# Designing a minibinder for ribosomal protein bS16

The target is small ribosomal subunit protein bS16 from the Patescibacteria group.

Target sequence: MLAIKLSRKGKKNQPFFRVIILEKTKDPWGDFLEDLGLVDPLHKKISLKVERIKYWLSQGAQPTPTVHNLLVNQKVIEAPKMRVSKKHKETKKEEVKPTEKKKEA

Starting binder: GEEEEEEEPVDFEELSIEELVDQLDSLVNYFKNEGGMSEEDAIARVRYFLIIVPDYSDEEADEVIEYLRAYRAQ

The two are predicted to dock like this:
């Protein structure tokens, strides 16, 4: 399954983000298929390869909610936005306690 | 080489609030150190990023920024 994700590129203290297309087949972080754009929050610059993004969407690639909203905000696509926020204190009252269990193991 | 860069995927939807804040803390430090911003300007830029990229509402961004400020104040 193809996914379009943000990838944090650079050193830990030199963050900028790349929009990438990759195969979602349990590659913890291997090679991506193609670079689709760049997000530079320091300079407030978002550079997207619109035609390539549209191509991969037509091929069934699935953007994450974050990328989806980015594409809507940049007017690459016209679609309803998705919620990506985390409600740390309110959403998990039925899930109760094992929220960060993966790090506690 | 130019390959000392590391790529790590960032699924903001999959991060806990603590993990998200840790990522944003790195951004604030970067904006201050490389961008020459004050603490408050750097935090404002992070807020902008939350609104533009994952498209947080003002309320959602403010909640995350509150966590970030508390994290940085320790």
């Amino acid at each position: 399954m193809l996914a379009i994700k943000l990838s944090r590129k650079g050193k830990k203290n030199q963050p900028f983000f790349r929009v990438i297309i990759l195969e979602k087949t349990k590659d913890p972080w291997g090679d991506f298929l193609e670079d689709l754009g760049l997000v530079d929050p320091l300079h407030k610059k978002i550079s997207l390869k619109v035609e390539r993004i549209k191509y991969w969407l037509s091929q069934g690639a699935q953007p994450t909610p974050t990328v989806h909203n980015l594409l809507v905000n940049q007017k690459v696509i016209e679609a309803p936005k998705m919620r990506v926020s985390k409600k740390h204190k309110e959403t998990k009252k039925e899930e109760v306690k094992p929220t960060e269990k993966k790090k506690e193991a | 080489g130019e390959e000392e860069e590391e790529e790590e995927p960032v699924d903001f939807e999959e991060l806990s609030i603590e993990e998200l804040v840790d990522q944003l803390d790195s951004l604030v430090n970067y904006f201050k150190n490389e961008g020459g911003m004050s603490e408050e300007d750097a935090i404002a830029r992070v807020r902008y990023f939350l609104i533009i990229v994952p498209d947080y509402s003002d309320e959602e961004a403010d909640e995350v920024i509150e966590y970030l400020r508390a994290y940085r104040a320790q």

All structures and binding effects described here are computed, not measured.

## The edge strand and flanking helices

Problem: Binder Met37 grazes target Leu42, while Glu60 in helix 3 hydrogen-bonds to target Ser85. What do M37L and E60R do?

Solution: Predicted binding is essentially unchanged, so the starting design remains the baseline. Leu37 still grazes the target and Arg60 has no steady partner, suggesting that the hydrogen bond matters little.

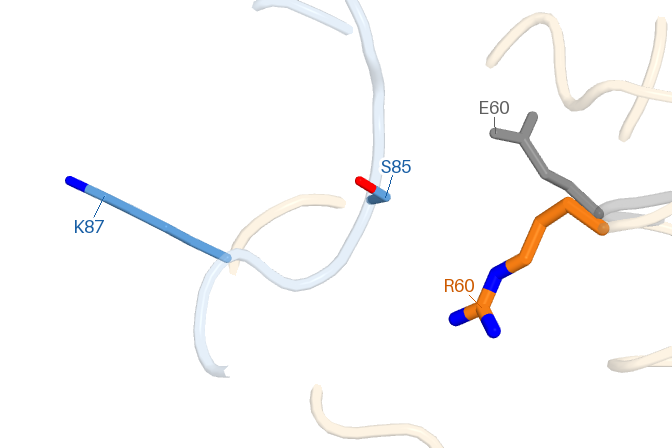
E60R near target Ser85 and Lys87, with the old side chain gray, the new one orange and target residues blue. In every panel, a dashed line is a polar contact in that particular model; the description keeps to bonds found in a majority of the models.

Problem: Binder loop residue Tyr56 rests against target Val84 and Ser85, while Glu6, Glu14 and Pro54 make only glancing contacts. What follows from E6D, E14K, P54G and Y56E?

Solution: The model finds this design less likely to bind and cannot place it reliably. Lost aromatic packing or glycine's flexibility could be responsible.

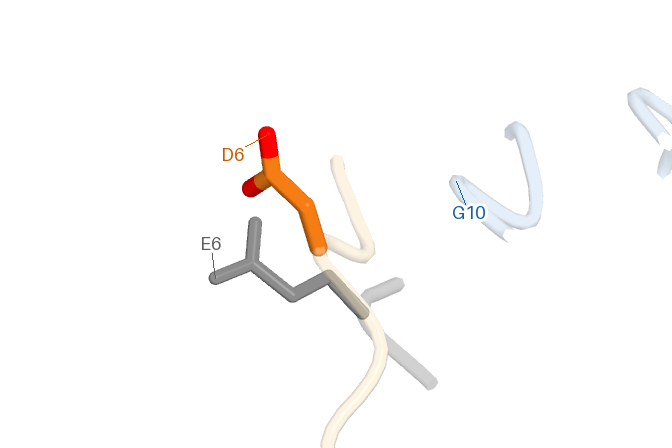
E6D beside target Gly10.

Problem: Binder strand residue Glu8 pairs backbones with target Arg8, and Tyr48 in helix 2 lies against target Lys44. How do E8Y and Y48E fare?

Solution: They are predicted to strengthen binding and enter the baseline. Tyr8 keeps the pairing and adds packing against target Arg8, while Glu48 forms a salt bridge with target Lys44. Either may help, since aromatic rings and carboxylates both suit positive side chains.

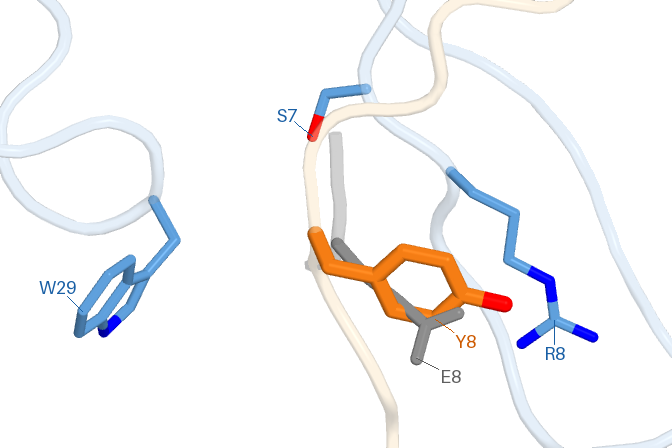
E8Y with target Ser7, Arg8 and Trp29.

Problem: Binder Val10 pairs backbones with target Leu6 and nestles against target Leu6, Arg8 and Phe17. Phe31 in helix 1 covers target Pro41 and Leu42. What about V10I and F31Y?

Solution: Binding becomes more likely, by the model, and both are carried forward. Ile10 keeps the same partners, perhaps filling the space better, and Tyr31 adds a hydrogen bond to the target's Pro41 backbone. Neither can be credited alone.

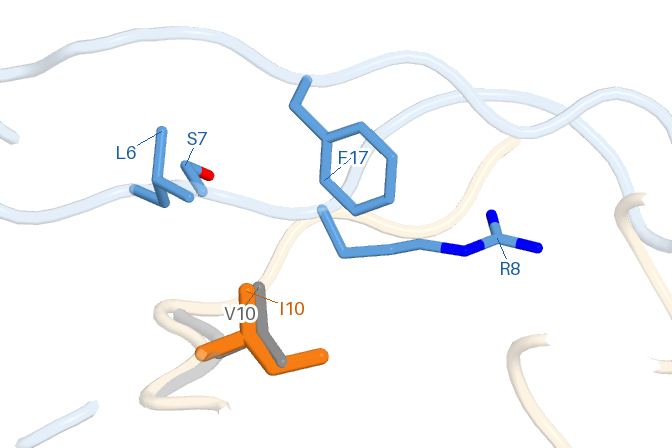
V10I among target Leu6, Ser7, Arg8 and Phe17.

Problem: In the binder's opening loop, Glu3 brushes target Lys11 and Glu6 pairs backbones with target Gly10. What happens with E3D and E6L?

Solution: This design is predicted to bind more strongly and becomes the baseline. Both positions keep their contacts, but binder Asp22 gains a salt bridge to target Lys12, and binder Ser26 hydrogen-bonds to that lysine's backbone. The benefit may be indirect.

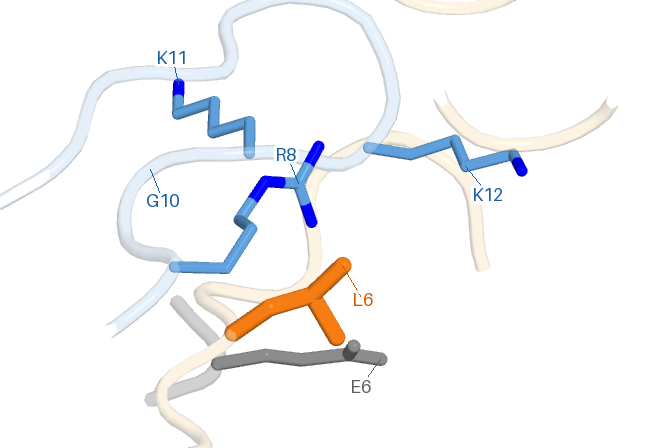
E6L with target Arg8, Gly10, Lys11 and Lys12.

Problem: Binder Glu7 forms a salt bridge with target Lys9, and Tyr8 lies along target Arg8. What do E7Q and Y8E do?

Solution: Predicted binding weakens sharply, and no dependable pose emerges. Glutamate at position 8 is tolerated in the starting design, so the cause may be losing Glu7's charge, alone or together with the ring.

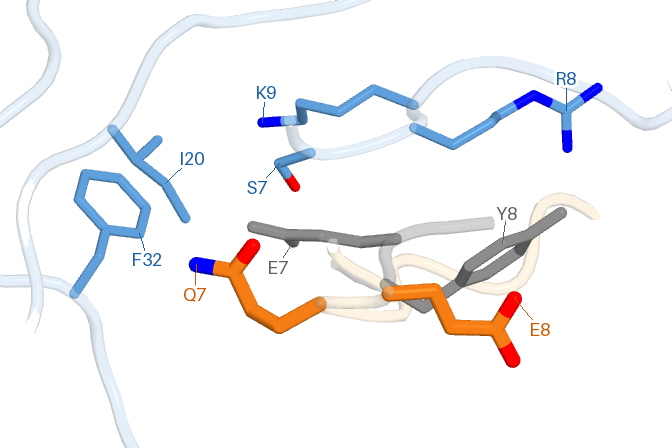
E7Q and Y8E laid onto the baseline pose, near target Ser7, Arg8 and Lys9.

Problem: Binder Leu6 pairs backbones with target Gly10, and Leu20 in helix 1 leans on target His88. How do L6N and L20Q fare?

Solution: They are predicted to weaken binding. Asn6 loses the pairing, Gln20 only skims target His88, and the salt bridge to target Lys12 disappears. New contacts from binder Glu7 to target Ser7 and Arg18 apparently cannot compensate.

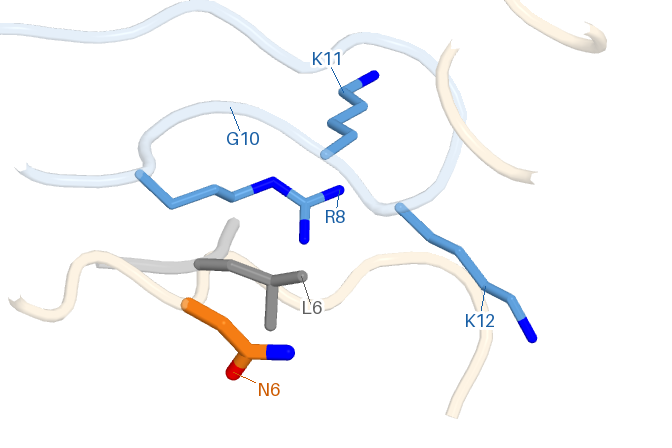
L6N with target Arg8, Gly10, Lys11 and Lys12.

## The helical face and neighbouring strand

Problem: Binder Tyr8 contacts target Arg8, Leu15 and Leu20 meet target His88, and Glu48 bridges to target Lys44. What follows from Y8F, L15F, L20T and E48I?

Solution: The design is far less likely to bind, by the model, and has no trustworthy pose. Isoleucine cannot form the salt bridge, and replacing two leucines might disturb the binder's fold, but the causes cannot be separated.

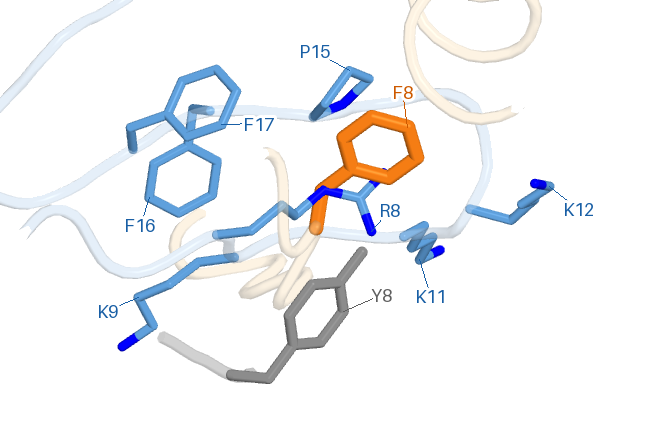
Y8F laid onto the baseline pose, near target Arg8, Lys9 and Phe17.

Problem: With binder Leu20 against target His88 and Glu48 paired with target Lys44, what do L20I and E48N do?

Solution: Predicted binding holds level, and the baseline stays. Both new side chains barely reach those partners, so neither contact seems essential. Losing that salt bridge therefore probably does not explain the previous design.

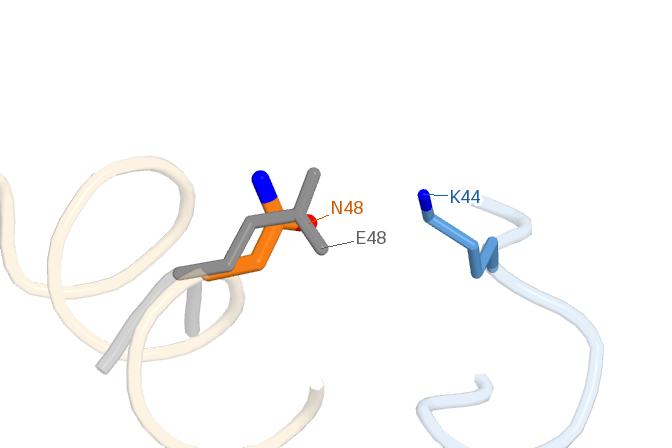
E48N beside target Lys44.

Problem: Binder Tyr31 hydrogen-bonds to the target backbone at Pro41. Binder Arg45 does so at target Pro41 and Leu42, close to the target's positive Lys44. What about Y31F and R45N?

Solution: The model sees little difference, and neither is kept. Phe31 retains the packing without the hydrogen bond, while Asn45 hydrogen-bonds to target Lys44. That bond and reduced charge repulsion may offset the losses.

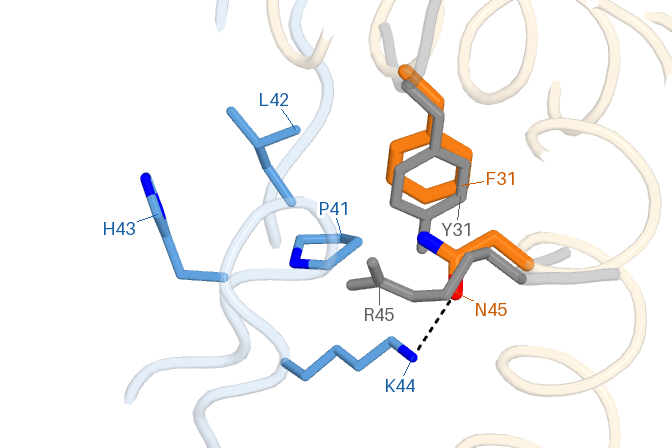
R45N and Y31F with target Pro41, Leu42, His43 and Lys44.

Problem: Binder Ile10 sits against target Leu6, Arg8 and Phe17, and Arg45 bonds to the target backbone. Binder Val53 grazes a largely nonpolar patch, and Glu60 touches target Lys86. What happens with I10D, R45Q, V53T and E60M?

Solution: Binding is predicted to weaken greatly, with no reliable placement. Burying aspartate's charge against target Leu6 and Phe17 is a plausible cause, though the other substitutions may contribute.

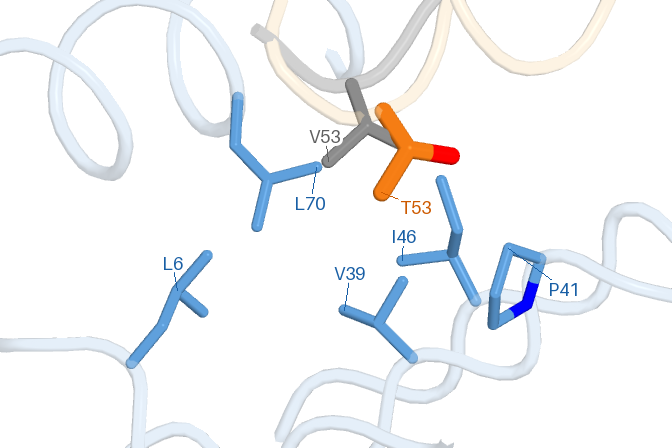
V53T among target Leu6, Val39, Ile46 and Leu70.

Problem: Binder Pro9 skims target Lys5, Leu6 and Ser7, and Lys32 has no steady partner. Binder Glu34 hydrogen-bonds to target Gln14, and Pro54 brushes target Thr66 and Lys86. How do P9I, K32R, E34D and P54V fare?

Solution: By the model, binding is more likely, and all four join the baseline. Ile9 packs against target Lys5, Asp34 adds packing to its hydrogen bond, and binder Val53 settles onto target Val39. Arg32 and Val54 make little contact. Isoleucine suits a strand better than proline, which may be part of the gain.

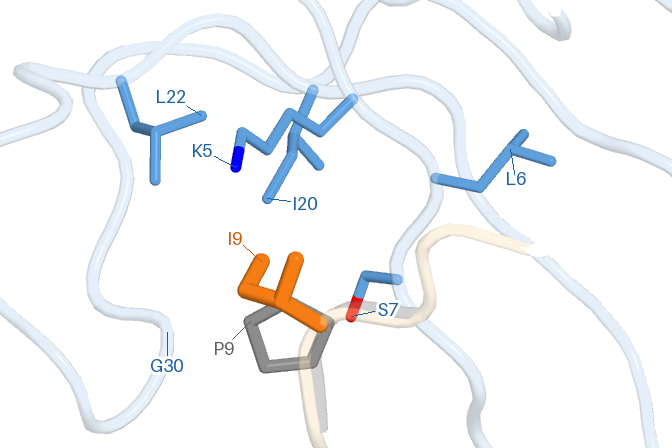
P9I with target Lys5, Leu6, Ser7, Ile20 and Leu22.

## The loops and the nonpolar patch

Problem: Binder Glu13 touches target Pro65 and hydrogen-bonds to target Thr66, while Arg45 bonds to the target's Pro41 and Leu42 backbone. Binder Glu4 and Glu14 make little contact. What do E4Y, E13A, E14N and R45F do?

Solution: Predicted binding falls steeply. The binder shifts, with Phe45 against target Pro15, Phe17, Pro41 and Leu42. Ala13 lacks the hydrogen bond, and binder Asp11 loses its salt bridge to target Lys5. The new packing may come at the expense of these polar links.

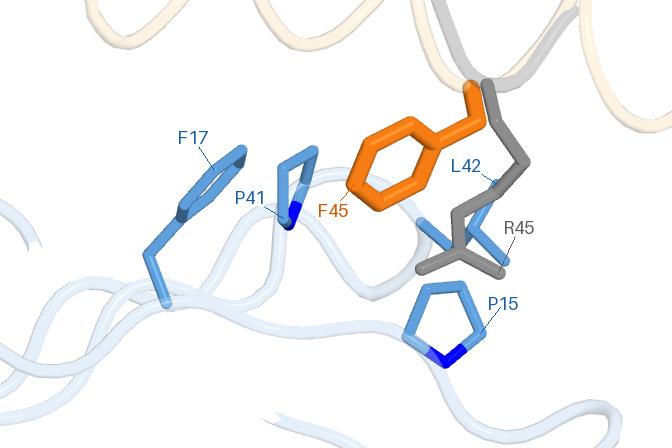
R45F with target Pro15, Phe17, Pro41 and Leu42, the old binder laid onto the new pose.

Problem: Binder Leu6 meets target Gly10 and Lys12, and Glu13 meets target Pro65 and Thr66. What follows from L6F and E13H?

Solution: The model rates binding much less likely. Phe6 packs more widely and His13 makes a backbone hydrogen bond with target Thr66, but salt bridges to target Lys5 and Lys9 vanish, as does binder Asp55's bond to target Asn73. Those losses, and less negative charge facing a basic target, may outweigh the packing.

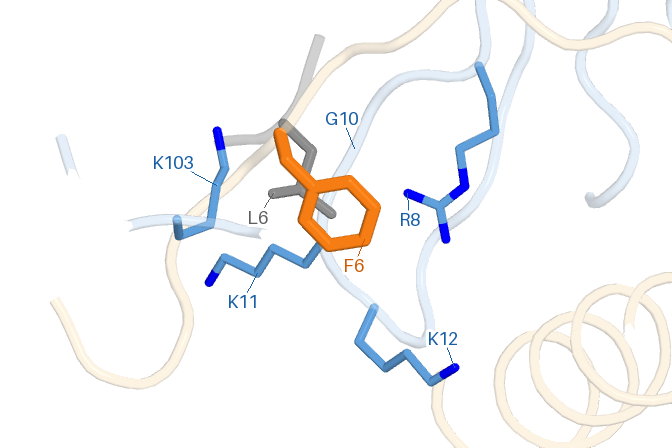
L6F with target Arg8, Gly10, Lys11 and Lys12.

Problem: Binder Tyr31 covers target Pro41 and Leu42, whereas Val64 in helix 3 has no steady partner. What about Y31E and V64M?

Solution: The pair is predicted to weaken binding. Met64 merely brushes target His88, and Glu31 retains only target Leu42. Binder Arg45 and Phe49 also lose their hold on target Pro41, suggesting that this surface prefers a ring to a carboxylate.

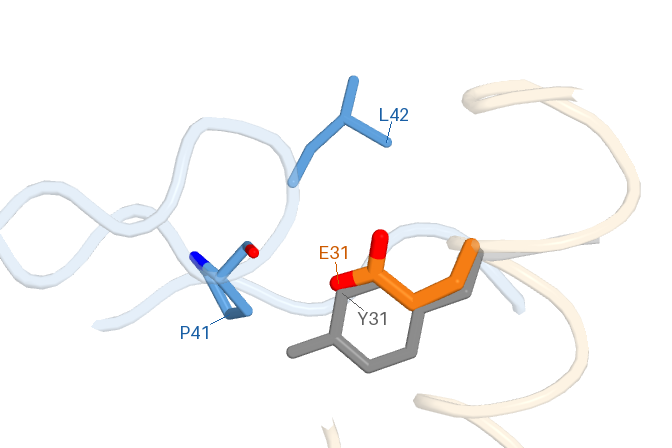
Y31E beside target Pro41 and Leu42.

Problem: Binder Phe12 presses against target Leu6 and Phe17, and Asn29 hydrogen-bonds to target Asn13. Binder Ile52 grazes target Ile46, Leu70 and Asn73, while Gln74 has no steady contact. How do F12A, N29Q, I52Y and Q74A fare?

Solution: Modelled binding is far weaker, and the pose is uncertain. Removing the Phe12 ring probably leaves a gap in the nonpolar packing, although a bulky Tyr52 could also interfere.

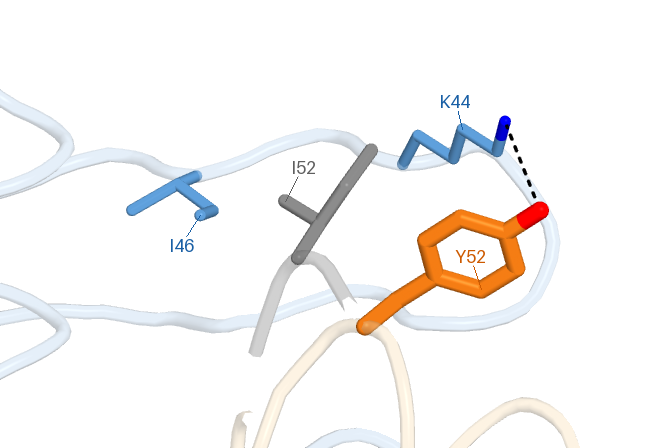
I52Y near target Lys44 and Ile46.

Problem: Binder Leu27 lies on target Pro15 and Pro41, Tyr31 and Arg45 engage target Pro41 and Leu42, and Glu14 lacks a steady partner. What happens with E14M, L27T, Y31F and R45N?

Solution: This design is less likely to bind, by the model. Phe31 and Asn45 behave as they do in the earlier, neutral pair, and Met14 finds no partner. Suspicion falls on the smaller, polar Thr27, which only grazes target Pro15.

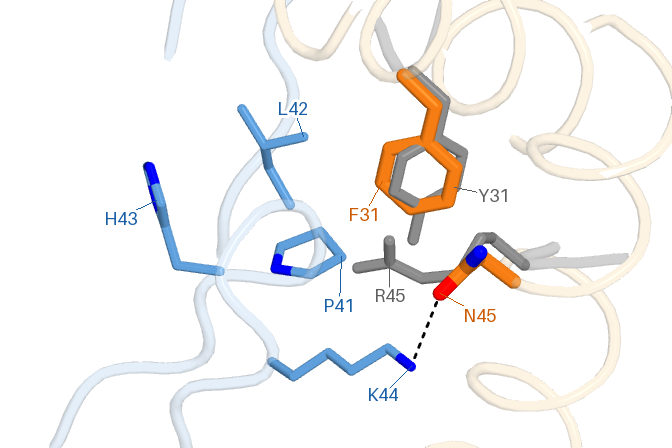
R45N and Y31F near target Pro41, Leu42, His43 and Lys44.

Problem: Binder Glu2 rests on target Lys12, and Val54 brushes target Thr66. Binder Tyr56 and Gln74 have no steady partners in this baseline. What do E2A, V54A, Y56S and Q74M do?

Solution: They are predicted to weaken binding greatly. In a shifted pose, Ala54 pairs backbones with target Val84, but Ala2 barely reaches the target. Binder Val53 leaves target Val39, and Asp55 loses its hydrogen bonds to target Asn69 and Asn73. The smaller residues flanking Asp55 may let its loop rearrange.

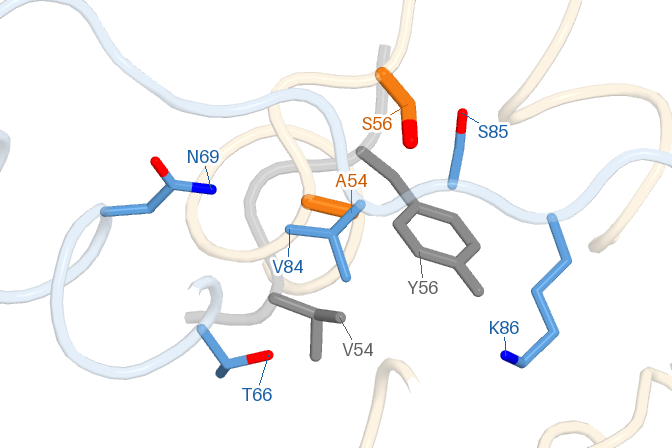
V54A and Y56S with target Thr66, Asn69, Val84, Ser85 and Lys86.

## The whole interface

The best design carries E3D, E6L, E8Y, P9I, V10I, F31Y, K32R, E34D, Y48E and P54V. It has a confidently modelled interface and is predicted to be far more likely to bind than the start.

Final binder: GEDEELEYIIDFEELSIEELVDQLDSLVNYYRNDGGMSEEDAIARVREFLIIVVDYSDEEADEVIEYLRAYRAQ

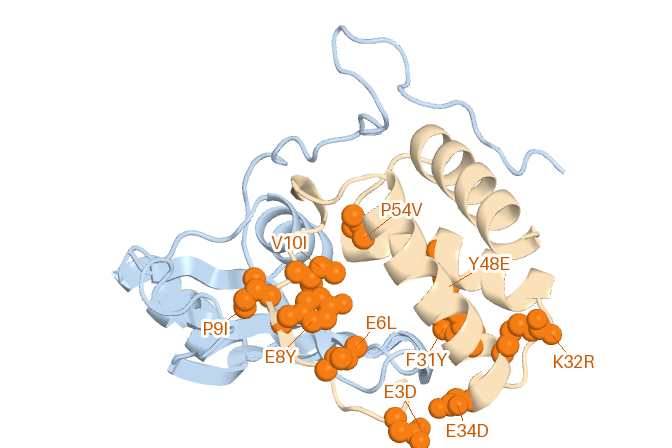
The final complex, with the target pale blue, the binder pale orange and side chains that differ from the start as orange spheres.

The predictions favor a binder whose positions 6, 8 and 10 pair backbones with target Gly10, Arg8 and Leu6. On the binder, that stretch does best with Leu6, an aromatic Tyr8 and branched Ile9. Nonpolar Ile10, Phe12, Leu27 and Phe49, with rings at 30 and 31, cover target Leu6, Pro15, Phe17, Pro41 and Leu42.

Around that patch, they favor acidic binder residues at 7, 11, 22 and 55, facing target Lys9, Lys5, Lys12 and Lys81, and Glu13 beside target Thr66. The binder's Glu48 salt bridge and Tyr31 hydroxyl appear more negotiable.

Although substitutions are only compared in groups, the predictions argue against charge at binder positions 10 and 31, smaller side chains at 12 and 27, and added rings at 6 or 45 that may gain packing at the cost of salt bridges.